# A nanobody against glutathione peroxidase from Oligoflexus

The starting design is a 113-residue nanobody that sits against a helix and the nearby loops of its target, a glutathione peroxidase from Oligoflexus. All structures and outcomes described here are computed, so each change in binding is a prediction and has not been measured. Residues are numbered sequentially along each chain, without an antibody numbering scheme.

Target sequence: MKNLVLALTLMLSSASGLSSEKFHALKYTSIQGKEQSLSAWQGKVLLVVNTASECGYTSQYEGLEKLHKKYQAKGFTVIGFPSPSFDQELKTDKEVAEFCKLRYGVTFPLAKRVSVKGKDIDPVFDYLTRNAPEKGAVKWNFEKFLVDRKGRVVGRYPSSVKPEELATAIEKQLQ

Starting nanobody sequence: QVQLQESGGGLVQPGGSLRLSCAASGTTLSRGINGWYRQAPGKERELVASITSDGFTIYAESVEGRFTISRDNVKNTLYLQMNSLKPEDTAMYYCRDLRRGSWGQGTQVTVSS

Structure prediction before any mutation:
Amino acid sequence: MKNLVLALTLMLSSASGLSSEKFHALKYTSIQGKEQSLSAWQGKVLLVVNTASECGYTSQYEGLEKLHKKYQAKGFTVIGFPSPSFDQELKTDKEVAEFCKLRYGVTFPLAKRVSVKGKDIDPVFDYLTRNAPEKGAVKWNFEKFLVDRKGRVVGRYPSSVKPEELATAIEKQLQ
Amino acid sequence: QVQLQESGGGLVQPGGSLRLSCAASGTTLSRGINGWYRQAPGKERELVASITSDGFTIYAESVEGRFTISRDNVKNTLYLQMNSLKPEDTAMYYCRDLRRGSWGQGTQVTVSS
């Protein structure tokens, strides 16, 4: 009497978490010169912004600081990437850090000055521009990339979108 | 070619005043951030005051209330009015065009009795 039940070989493949693993494996150097891993931000919502000190949009630092303070306790962080790529940034990291603190009271993390376009693009910005809902090179200062708790780039906002317009999008990701 | 020429330094007693000037050429100061920095012997160069293109002023904590930065856009000249001077203010004072990254050659301020 043969009751041979076919052995079901179930190969479970998981594609989950690939995007978050790649993003959180990236590093940046802080404006104080310290290497930082984005893995420290796993489980947090991030707004990543390329910045400059002498741009027509530089007053957006005020709104970015307000977002940071309002949502930080809920697992949100702004991270600024000062960049000379559009010829409107100060020449040194020290001057950028002093300006941001003294002029705008910035308390959110800043990277060192990096390129955000071209062949010398910073790896974080290379990832963001390749993985955002709207792909393509950064076009100006104060573009904003919203990254969810799993490291997925879920929003991209041009320079003309003010930080105060992003509260609803941030709250959605914090849920 | 950006050129920044400081003047107005000197020897002064504690409690005294000096006015520093920085005449600029090859740049328009009103279109960028400009500042005064100082360097005491054996110390790093530090920010004293800066002024933005729209006229916002920034002061180091150690000089706030005693020093005033201003800019004359007609003369293309940056000023630092220094009042209530202390021995700790003794340093070489430098003008900087922060946008271009240019430095002047400096003017010495010495505060001693």
């Amino acid at each position: 009497m043969k009751n041979l039940v076919l052995a079901l070989t179930l190969m479970l493949s998981s594609a989950s978490g690939l995007s978050s693993e790649k993003f959180h494996a990236l590093k940046y150097t802080s404006i104080q010169g310290k290497e930082q891993s984005l893995s420290a931000w796993q489980g947090k919502v991030l707004l990543v912004v390329n910045t400059a000190s002498e741009c027509g949009y530089t007053s957006q630092y005020e709104g970015l600081e307000k977002l940071h303070k309002k949502y930080q306790a809920k697992g949100f962080t702004v991270i600024g990437f000062p960049s000379p790529s559009f010829d409107q940034e100060l020449k040194t990291d020290k001057e950028v850090a002093e300006f941001c603190k003294l002029r705008y009271g910035v308390t959110f993390p800043l990277a060192k000055r990096v390129s955000v376009k071209g062949k010398d693009i910073d790896p974080v910005f290379d990832y963001l521009t390749r993985n955002a809902p709207e792909k393509g090179a950064v076009k100006w200062n104060f573009e904003k990339f919203l990254v969810d708790r799993k490291g997925r780039v879920v929003g991209r906002y041009p320079s003309s979108v003010k930080p105060e317009e992003l509260a609803t999008a941030i709250e959605k990701q914090l849920q | 070619q950006v050129q920044l020429q400081e003047s107005g330094g000197g020897l002064v007693q504690p409690g005294g005043s000096l006015r520093l000037s920085c005449a600029a050429s090859g740049t328009t100061l009103s279109r960028g951030i400009n500042g005064w920095y100082r360097q005491a012997p054996g110390k790093e160069r530090e920010l004293v005051a800066s002024i933005t293109s729209d006229g916002f002023t920034i002061y180091a904590e150690s000089v706030e209330g005693r020093f005033t930065i201003s800019r004359d856009n007609v003369k293309n000249t940056l000023y630092l009015q220094m009042n209530s001077l202390k021995p700790e203010d003794t340093a070489m004072y430098y003008c900087r065009d922060l946008r271009r990254g240019s430095w002047g050659q400096g003017t010495q301020v010495t505060v001693s009795s």

All three of the binder's complementarity-determining regions (CDRs) reach the target. In CDR1, Ile33 lies against target Glu54 and Phe99, and its backbone forms a hydrogen bond to Glu54. In CDR2, Phe56 rests on target Arg103 and Ile58 on target Leu102, both part of the helix. In CDR3, Arg96 forms a salt bridge with target Glu95, Leu98 sits against target Leu90 and Glu95, and Arg99 leans on target Glu54.

Each variant carries substitutions in the binder and is compared with the baseline, the best design up to that point.

## CDR3 and the target's glutamates

Thr52Glu + Arg99Lys makes the nanobody far less likely to bind, by the model. In the baseline, Thr52 of CDR2 only grazes target Phe99, while binder Arg99 lies along target Glu54. The variant cannot be placed reliably on the target, so its contacts are unknown. Glutamate would bring a charge close to an aromatic ring, and lysine keeps arginine's charge but lacks its flat guanidinium group. Either could be responsible.

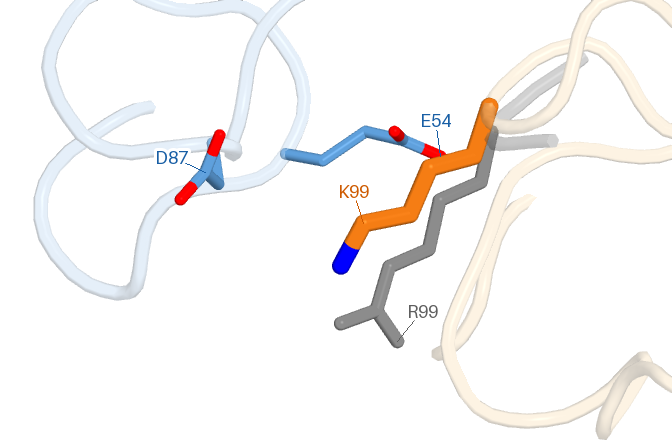
Arg99Lys is shown near target Glu54 and Asp87, with the old side chain in gray, the new one in orange and the target's residues in blue. The close-ups each come from a single predicted structure, whose polar contacts are dashed; the description keeps to bonds found in a majority of the models.

With Leu98Tyr + Arg99Trp, predicted binding again becomes much less likely, and no dependable pose emerges. Two large rings replace the leucine that meets target Leu90 and Glu95 and the arginine that meets target Glu54. Crowding is a plausible cause, as is the loss of a positive charge beside an acidic loop, but the pair does not separate them.

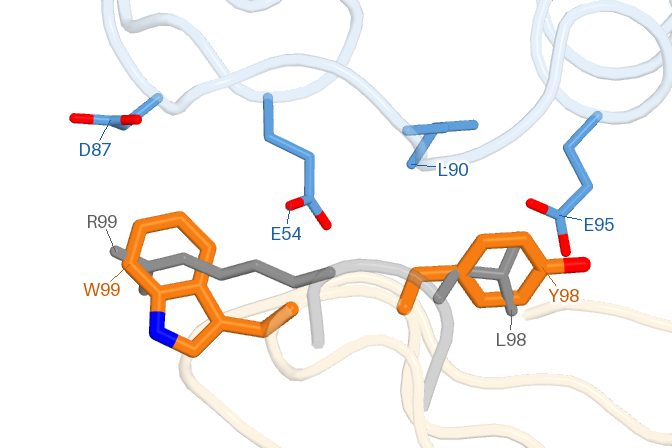
Leu98Tyr + Arg99Trp is laid onto the earlier design's pose, with target Glu54, Asp87, Leu90 and Glu95.

The model also rates Arg31Ile + Leu98Arg far less likely to bind, and leaves its position uncertain. Binder Arg31, in CDR1, has no consistent contact to lose, though it could influence the loop's shape. An arginine at 98 might seem a good partner for target Glu95, but it would also put a long, charged side chain beside the hydrophobic target Leu90. The starting design remains the baseline.

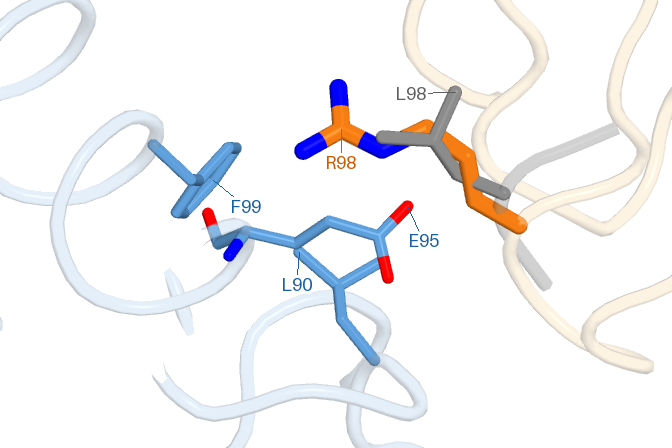
Leu98Arg is shown with target Leu90, Glu95 and Phe99.

## The helix face and its border with CDR3

Phe56Leu on its own sharply lowers the modelled likelihood of binding. The phenylalanine ring rests against target Arg103, whereas the leucine variant has no trustworthy pose. An aromatic face can lie flat against an arginine and attract its positive charge. Leucine is hydrophobic too but offers no such face, which suggests that hydrophobicity alone is insufficient here.

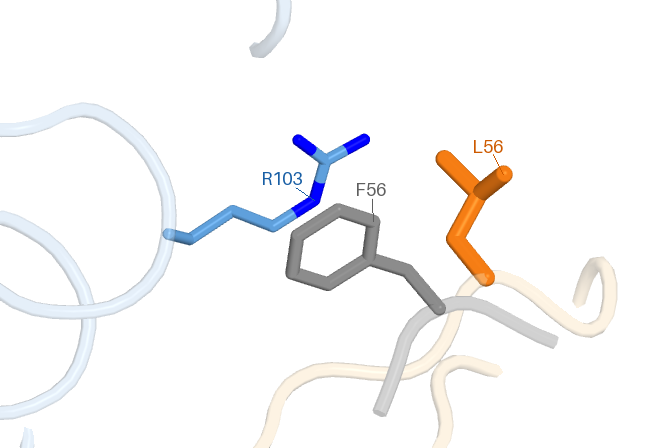
Phe56Leu is shown beside target Arg103.

Phe56Tyr + Leu98Asn is more likely to bind, by the model, and becomes the baseline. Tyrosine keeps the ring against target Arg103 and adds a hydroxyl group. Asparagine gives up leucine's packing against target Leu90 and Glu95 and instead makes a hydrogen bond to Glu95, a natural acceptor for its amide. This comparison alone cannot assign the gain to either substitution.

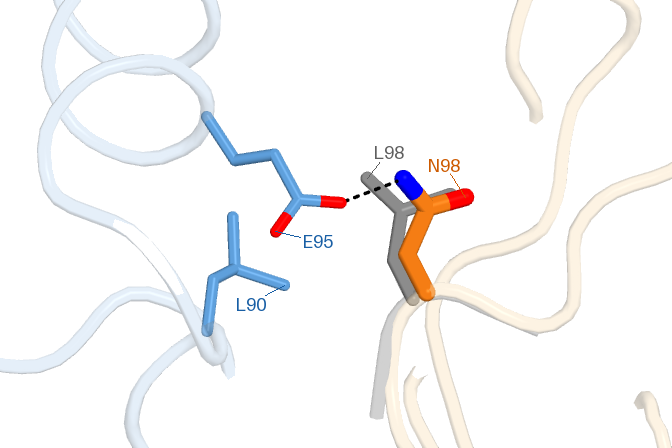
Leu98Asn is shown with target Leu90 and Glu95.

Adding Gly101Trp to this baseline makes binding much less likely in the prediction. Gly101, in CDR3, only brushes target Lys91, and with tryptophan there the model finds no convincing arrangement of the complex. A slight contact need not mean spare room. The indole may collide with the target, or CDR3 may need backbone angles that glycine adopts most easily.

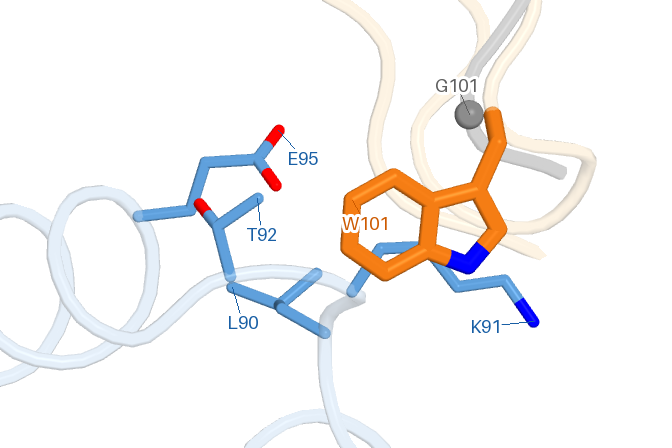
Gly101Trp is laid onto the earlier design's pose, with target Leu90, Lys91, Thr92 and Glu95.

For Tyr56His + Arg100Asn, the computed chance of binding falls steeply and the pose is unresolved. Histidine offers target Arg103 a smaller, more polar ring than tyrosine does, and probably a poorer surface for a cation. Binder Arg100 has only a marginal contact with target Lys91, but its replacement removes a charge from CDR3 and may share the blame.

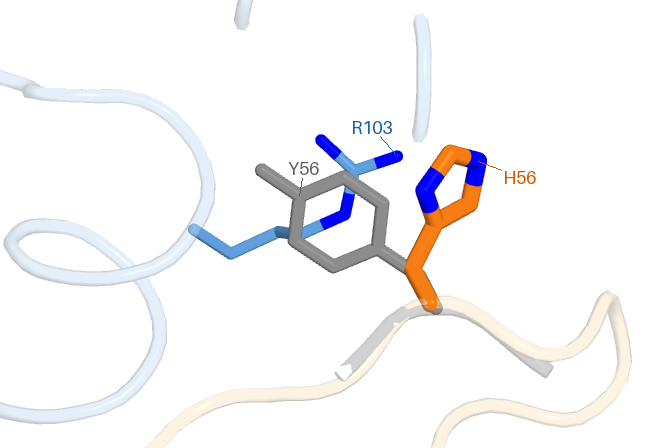
Tyr56His is shown beside target Arg103.

Tyr56Ile leaves the nanobody far less likely to bind, according to the model. The ring against target Arg103 is gone, and no reliable pose remains. Isoleucine thus behaves as leucine does, strengthening the inference that this position needs an aromatic surface.

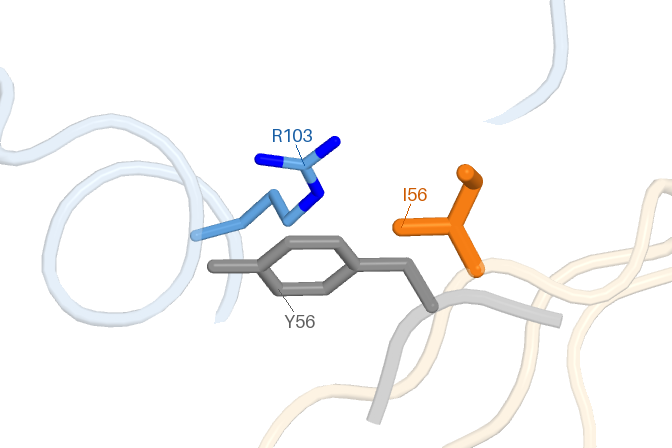
Tyr56Ile is shown beside target Arg103.

Tyr56Phe is predicted to be less likely to bind, though by a smaller margin. Both rings lie against target Arg103, and only the hydroxyl differs. This variant isolates one half of the earlier successful pair and shows that tyrosine is favored when Asn98 is present. The contacts do not reveal why, although tyrosine's ring may be the better partner for the arginine. Tyr56 stays.

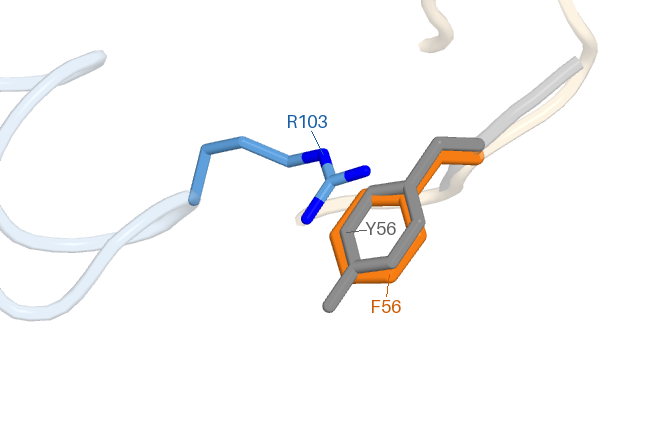
Tyr56Phe is shown beside target Arg103.

Asn98Tyr brings a large drop in the predicted likelihood of binding. The baseline's asparagine is hydrogen-bonded to target Glu95, while the tyrosine variant cannot be positioned with confidence. Tyrosine can also donate a hydrogen bond, but from the far end of a rigid ring. The space by target Leu90 and Glu95 accepts both leucine and asparagine, so size looks a likelier obstacle than polarity.

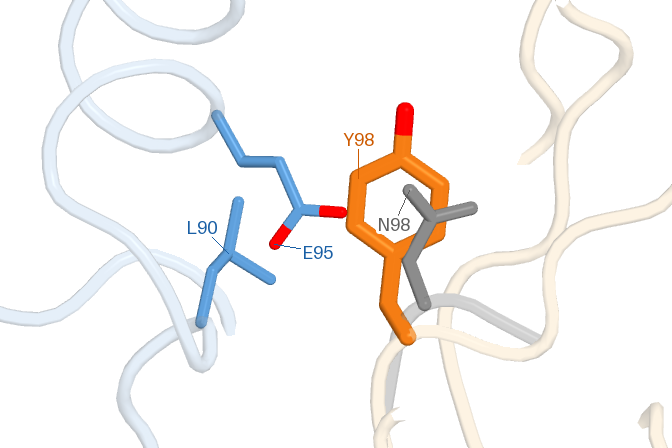
Asn98Tyr is shown with target Leu90 and Glu95.

## CDR1 and CDR2 around target Phe99

Ile33Val + Ile58Leu is far less likely to bind, by the model, and yields no credible pose. In the current baseline, Ile33 touches target Glu54, Leu90 and Phe99 and retains its backbone hydrogen bond to Glu54. Ile58 spans target Phe99, Leu102 and Arg103. Valine shortens one side chain and leucine reshapes the other, so both sides of the packing around target Phe99 change together.

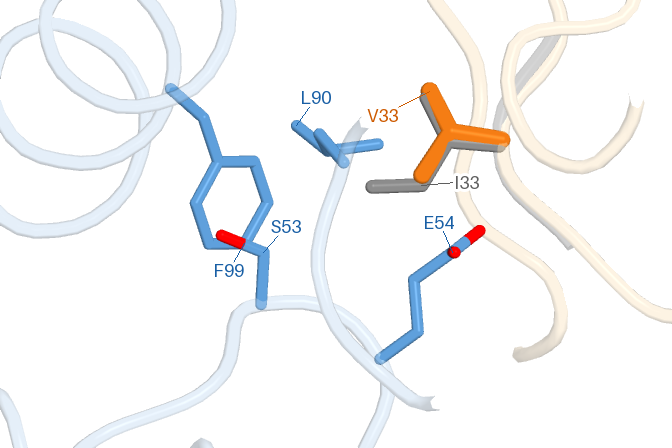
Ile33Val is laid onto the earlier design's pose, with target Ser53, Glu54, Leu90 and Phe99.

Ile58Leu alone also makes modelled binding much less likely, again without a dependable pose. Leucine has the same atoms as isoleucine but branches one carbon farther from the backbone. The fit against target Phe99, Leu102 and Arg103 therefore appears to depend on exact shape. Since this substitution is enough to cause a large loss, the effect of valine at 33 remains unknown.

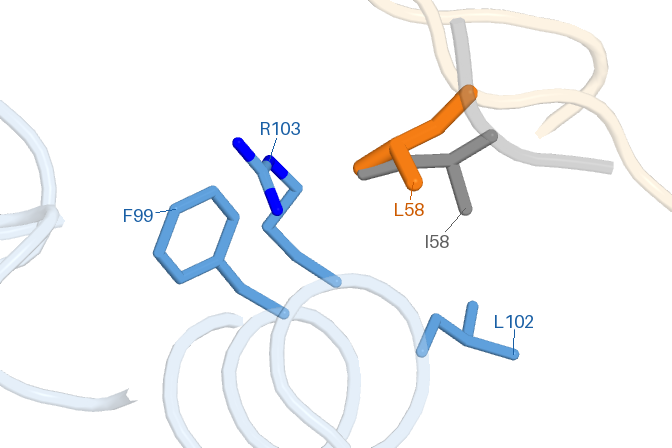
Ile58Leu is shown with target Phe99, Leu102 and Arg103.

Ile33Met makes the nanobody more likely to bind in the model and is carried forward. Methionine keeps the backbone hydrogen bond to target Glu54 and the packing against target Leu90 and Phe99. It no longer lies against Glu54 as isoleucine does, and binder Arg99 also loses its contact with that residue. The contacts thus offer no direct explanation for the gain, though a longer, flexible side chain may settle more comfortably against the hydrophobic pair.

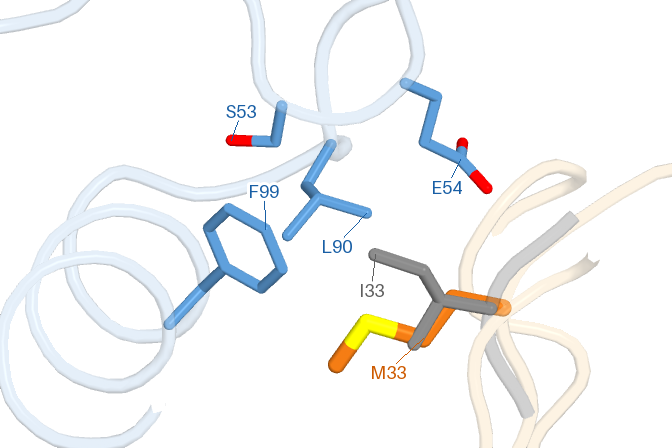
Ile33Met is shown with target Ser53, Glu54, Leu90 and Phe99.

## Target Glu54, Leu90 and Glu95

With Gly32Phe + Asn98Leu, the model judges binding more likely, and this variant becomes the baseline. Phe32 in CDR1 only skims target Glu54, as the glycine does. Leu98 trades asparagine's hydrogen bond for renewed packing against target Leu90 and Glu95, and its backbone forms a hydrogen bond with the backbone of target Lys91.

Elsewhere, the binder's framework residue Tyr37 gains a hydrogen bond to target Glu95, and binder Arg99 returns to target Glu54, now with a salt bridge. These changes suggest that the loops sit somewhat differently, but neither substitution can be credited separately.

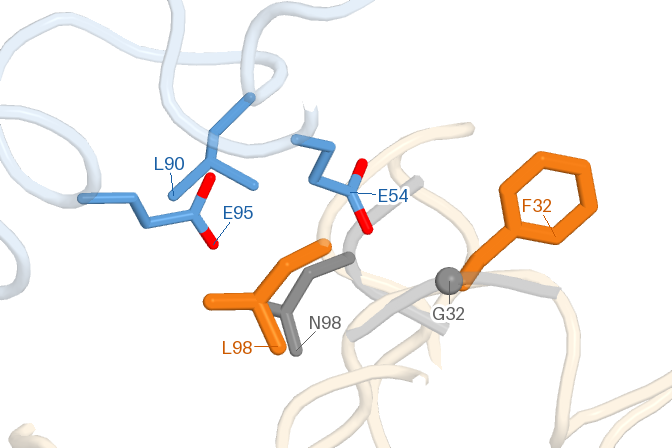
Gly32Phe + Asn98Leu is shown with target Glu54, Leu90 and Glu95.

Thr52Arg + Leu98Phe cuts the predicted likelihood of binding severely, and the complex has no well-defined pose. Arginine puts a long, charged side chain where threonine just reaches target Phe99. Phenylalanine adds bulk where leucine meets target Leu90, Lys91 and Glu95. Both could crowd the interface.

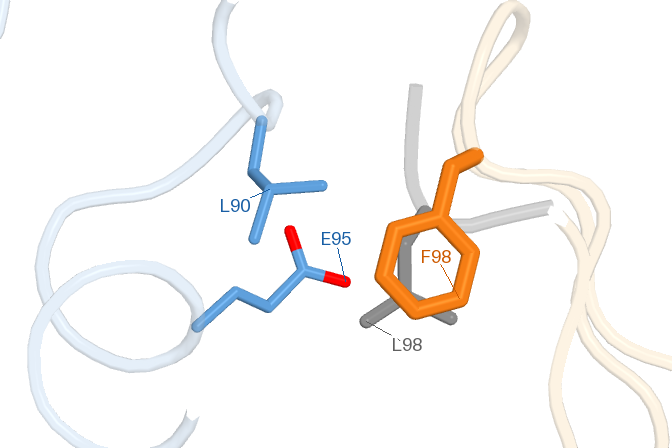
Leu98Phe is shown with target Leu90 and Glu95.

Arg96Glu is much less likely to bind, by the model. Arg96 forms a salt bridge with target Glu95, and the glutamate variant cannot be placed reliably. Reversing the charge removes that attraction and would bring two carboxylates together, so electrostatic repulsion is a reasonable explanation.

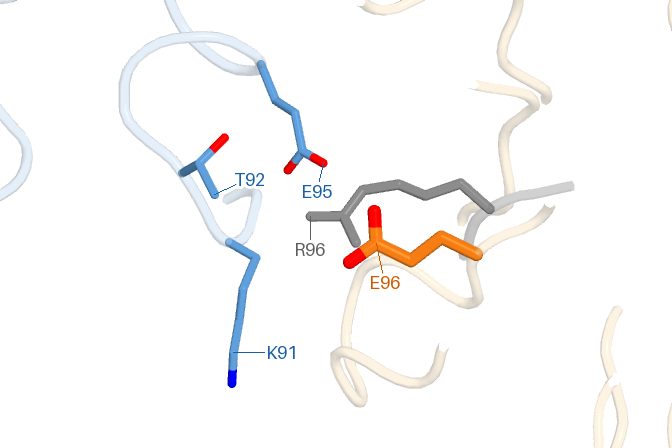
Arg96Glu is shown with target Lys91, Thr92 and Glu95.

Leu98Phe without a second substitution is also far less likely to bind in the prediction. Here a pose is available, and the ring still lies against target Leu90 and Glu95. However, the backbone hydrogen bond to target Lys91 disappears, and binder Arg99 loses both its packing and its salt bridge with target Glu54. Binder Met33 gains a contact with Glu54, which evidently does not compensate. The ring appears to push CDR3 out of position, consistent with the results for tyrosine at 98.

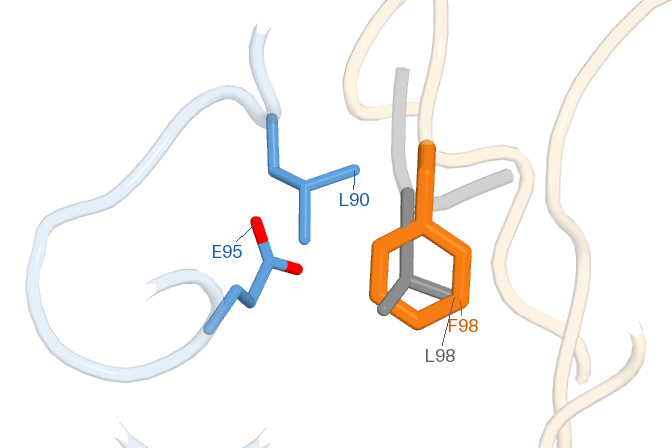
Leu98Phe is shown with target Leu90 and Glu95.

Arg99Asn greatly reduces the modelled chance of binding and gives no reliable pose. In the baseline, this arginine lies along target Glu54, forms a salt bridge with it and donates a hydrogen bond to the backbone of target Asp87. Asparagine is neutral and probably too short to connect those sites. The paired variants with lysine and tryptophan here are also consistent with a preference for arginine.

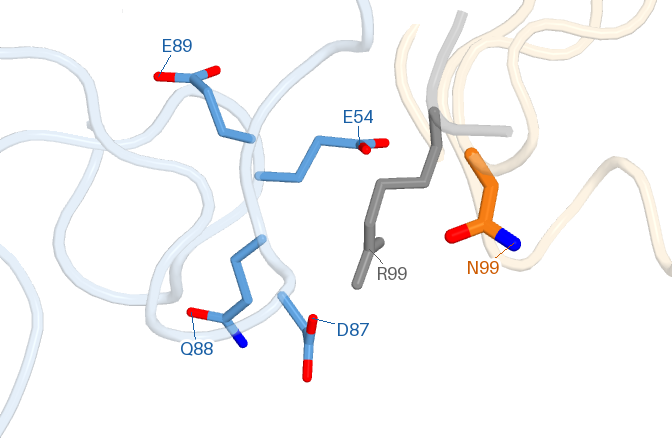
Arg99Asn is laid onto the earlier design's pose, with target Glu54, Asp87, Gln88 and Glu89.

## The complete interface

The best design carries Gly32Phe + Ile33Met + Phe56Tyr, with position 98 back at its original leucine. By the model, it is far more likely to bind than the starting design, and its interface is predicted with confidence.

Final nanobody sequence: QVQLQESGGGLVQPGGSLRLSCAASGTTLSRFMNGWYRQAPGKERELVASITSDGYTIYAESVEGRFTISRDNVKNTLYLQMNSLKPEDTAMYYCRDLRRGSWGQGTQVTVSS

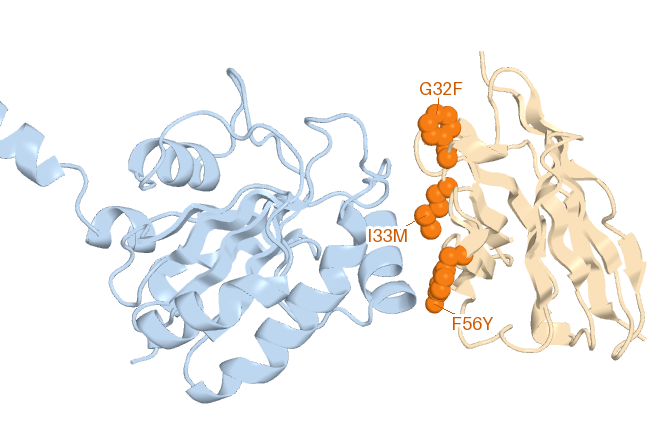
The whole final complex is shown with the target in pale blue, the binder in pale orange and the side chains that differ from the start as orange spheres.

Along the target's helix, the predictions favor an aromatic ring at binder position 56 against Arg103, preferably tyrosine, and isoleucine at 58 against Phe99, Leu102 and Arg103. At binder position 33 they favor methionine, which lies against target Leu90 and Phe99 while its backbone bonds to Glu54. Position 98 suits a moderately sized side chain: asparagine is accommodated, and leucine appears in the best design together with Phe32, whose own contribution is unresolved.

The target's glutamates are best met by positive charge, with binder Arg96 at Glu95 and binder Arg99 at Glu54 and the backbone of Asp87. Binder Tyr37 adds a hydrogen bond to Glu95.

The predictions weigh against aliphatic side chains at binder position 56, leucine at 58, aromatic rings at 98, tryptophan at 101, an acid at 96 and a short neutral residue at 99. Charged residues at 52 appear only in unfavorable pairs, so the case against them is weaker. Overall, the model favors a binder that follows the hydrophobic surface around target Leu90 and Phe99 closely and leaves CDR3 room to reach both glutamates.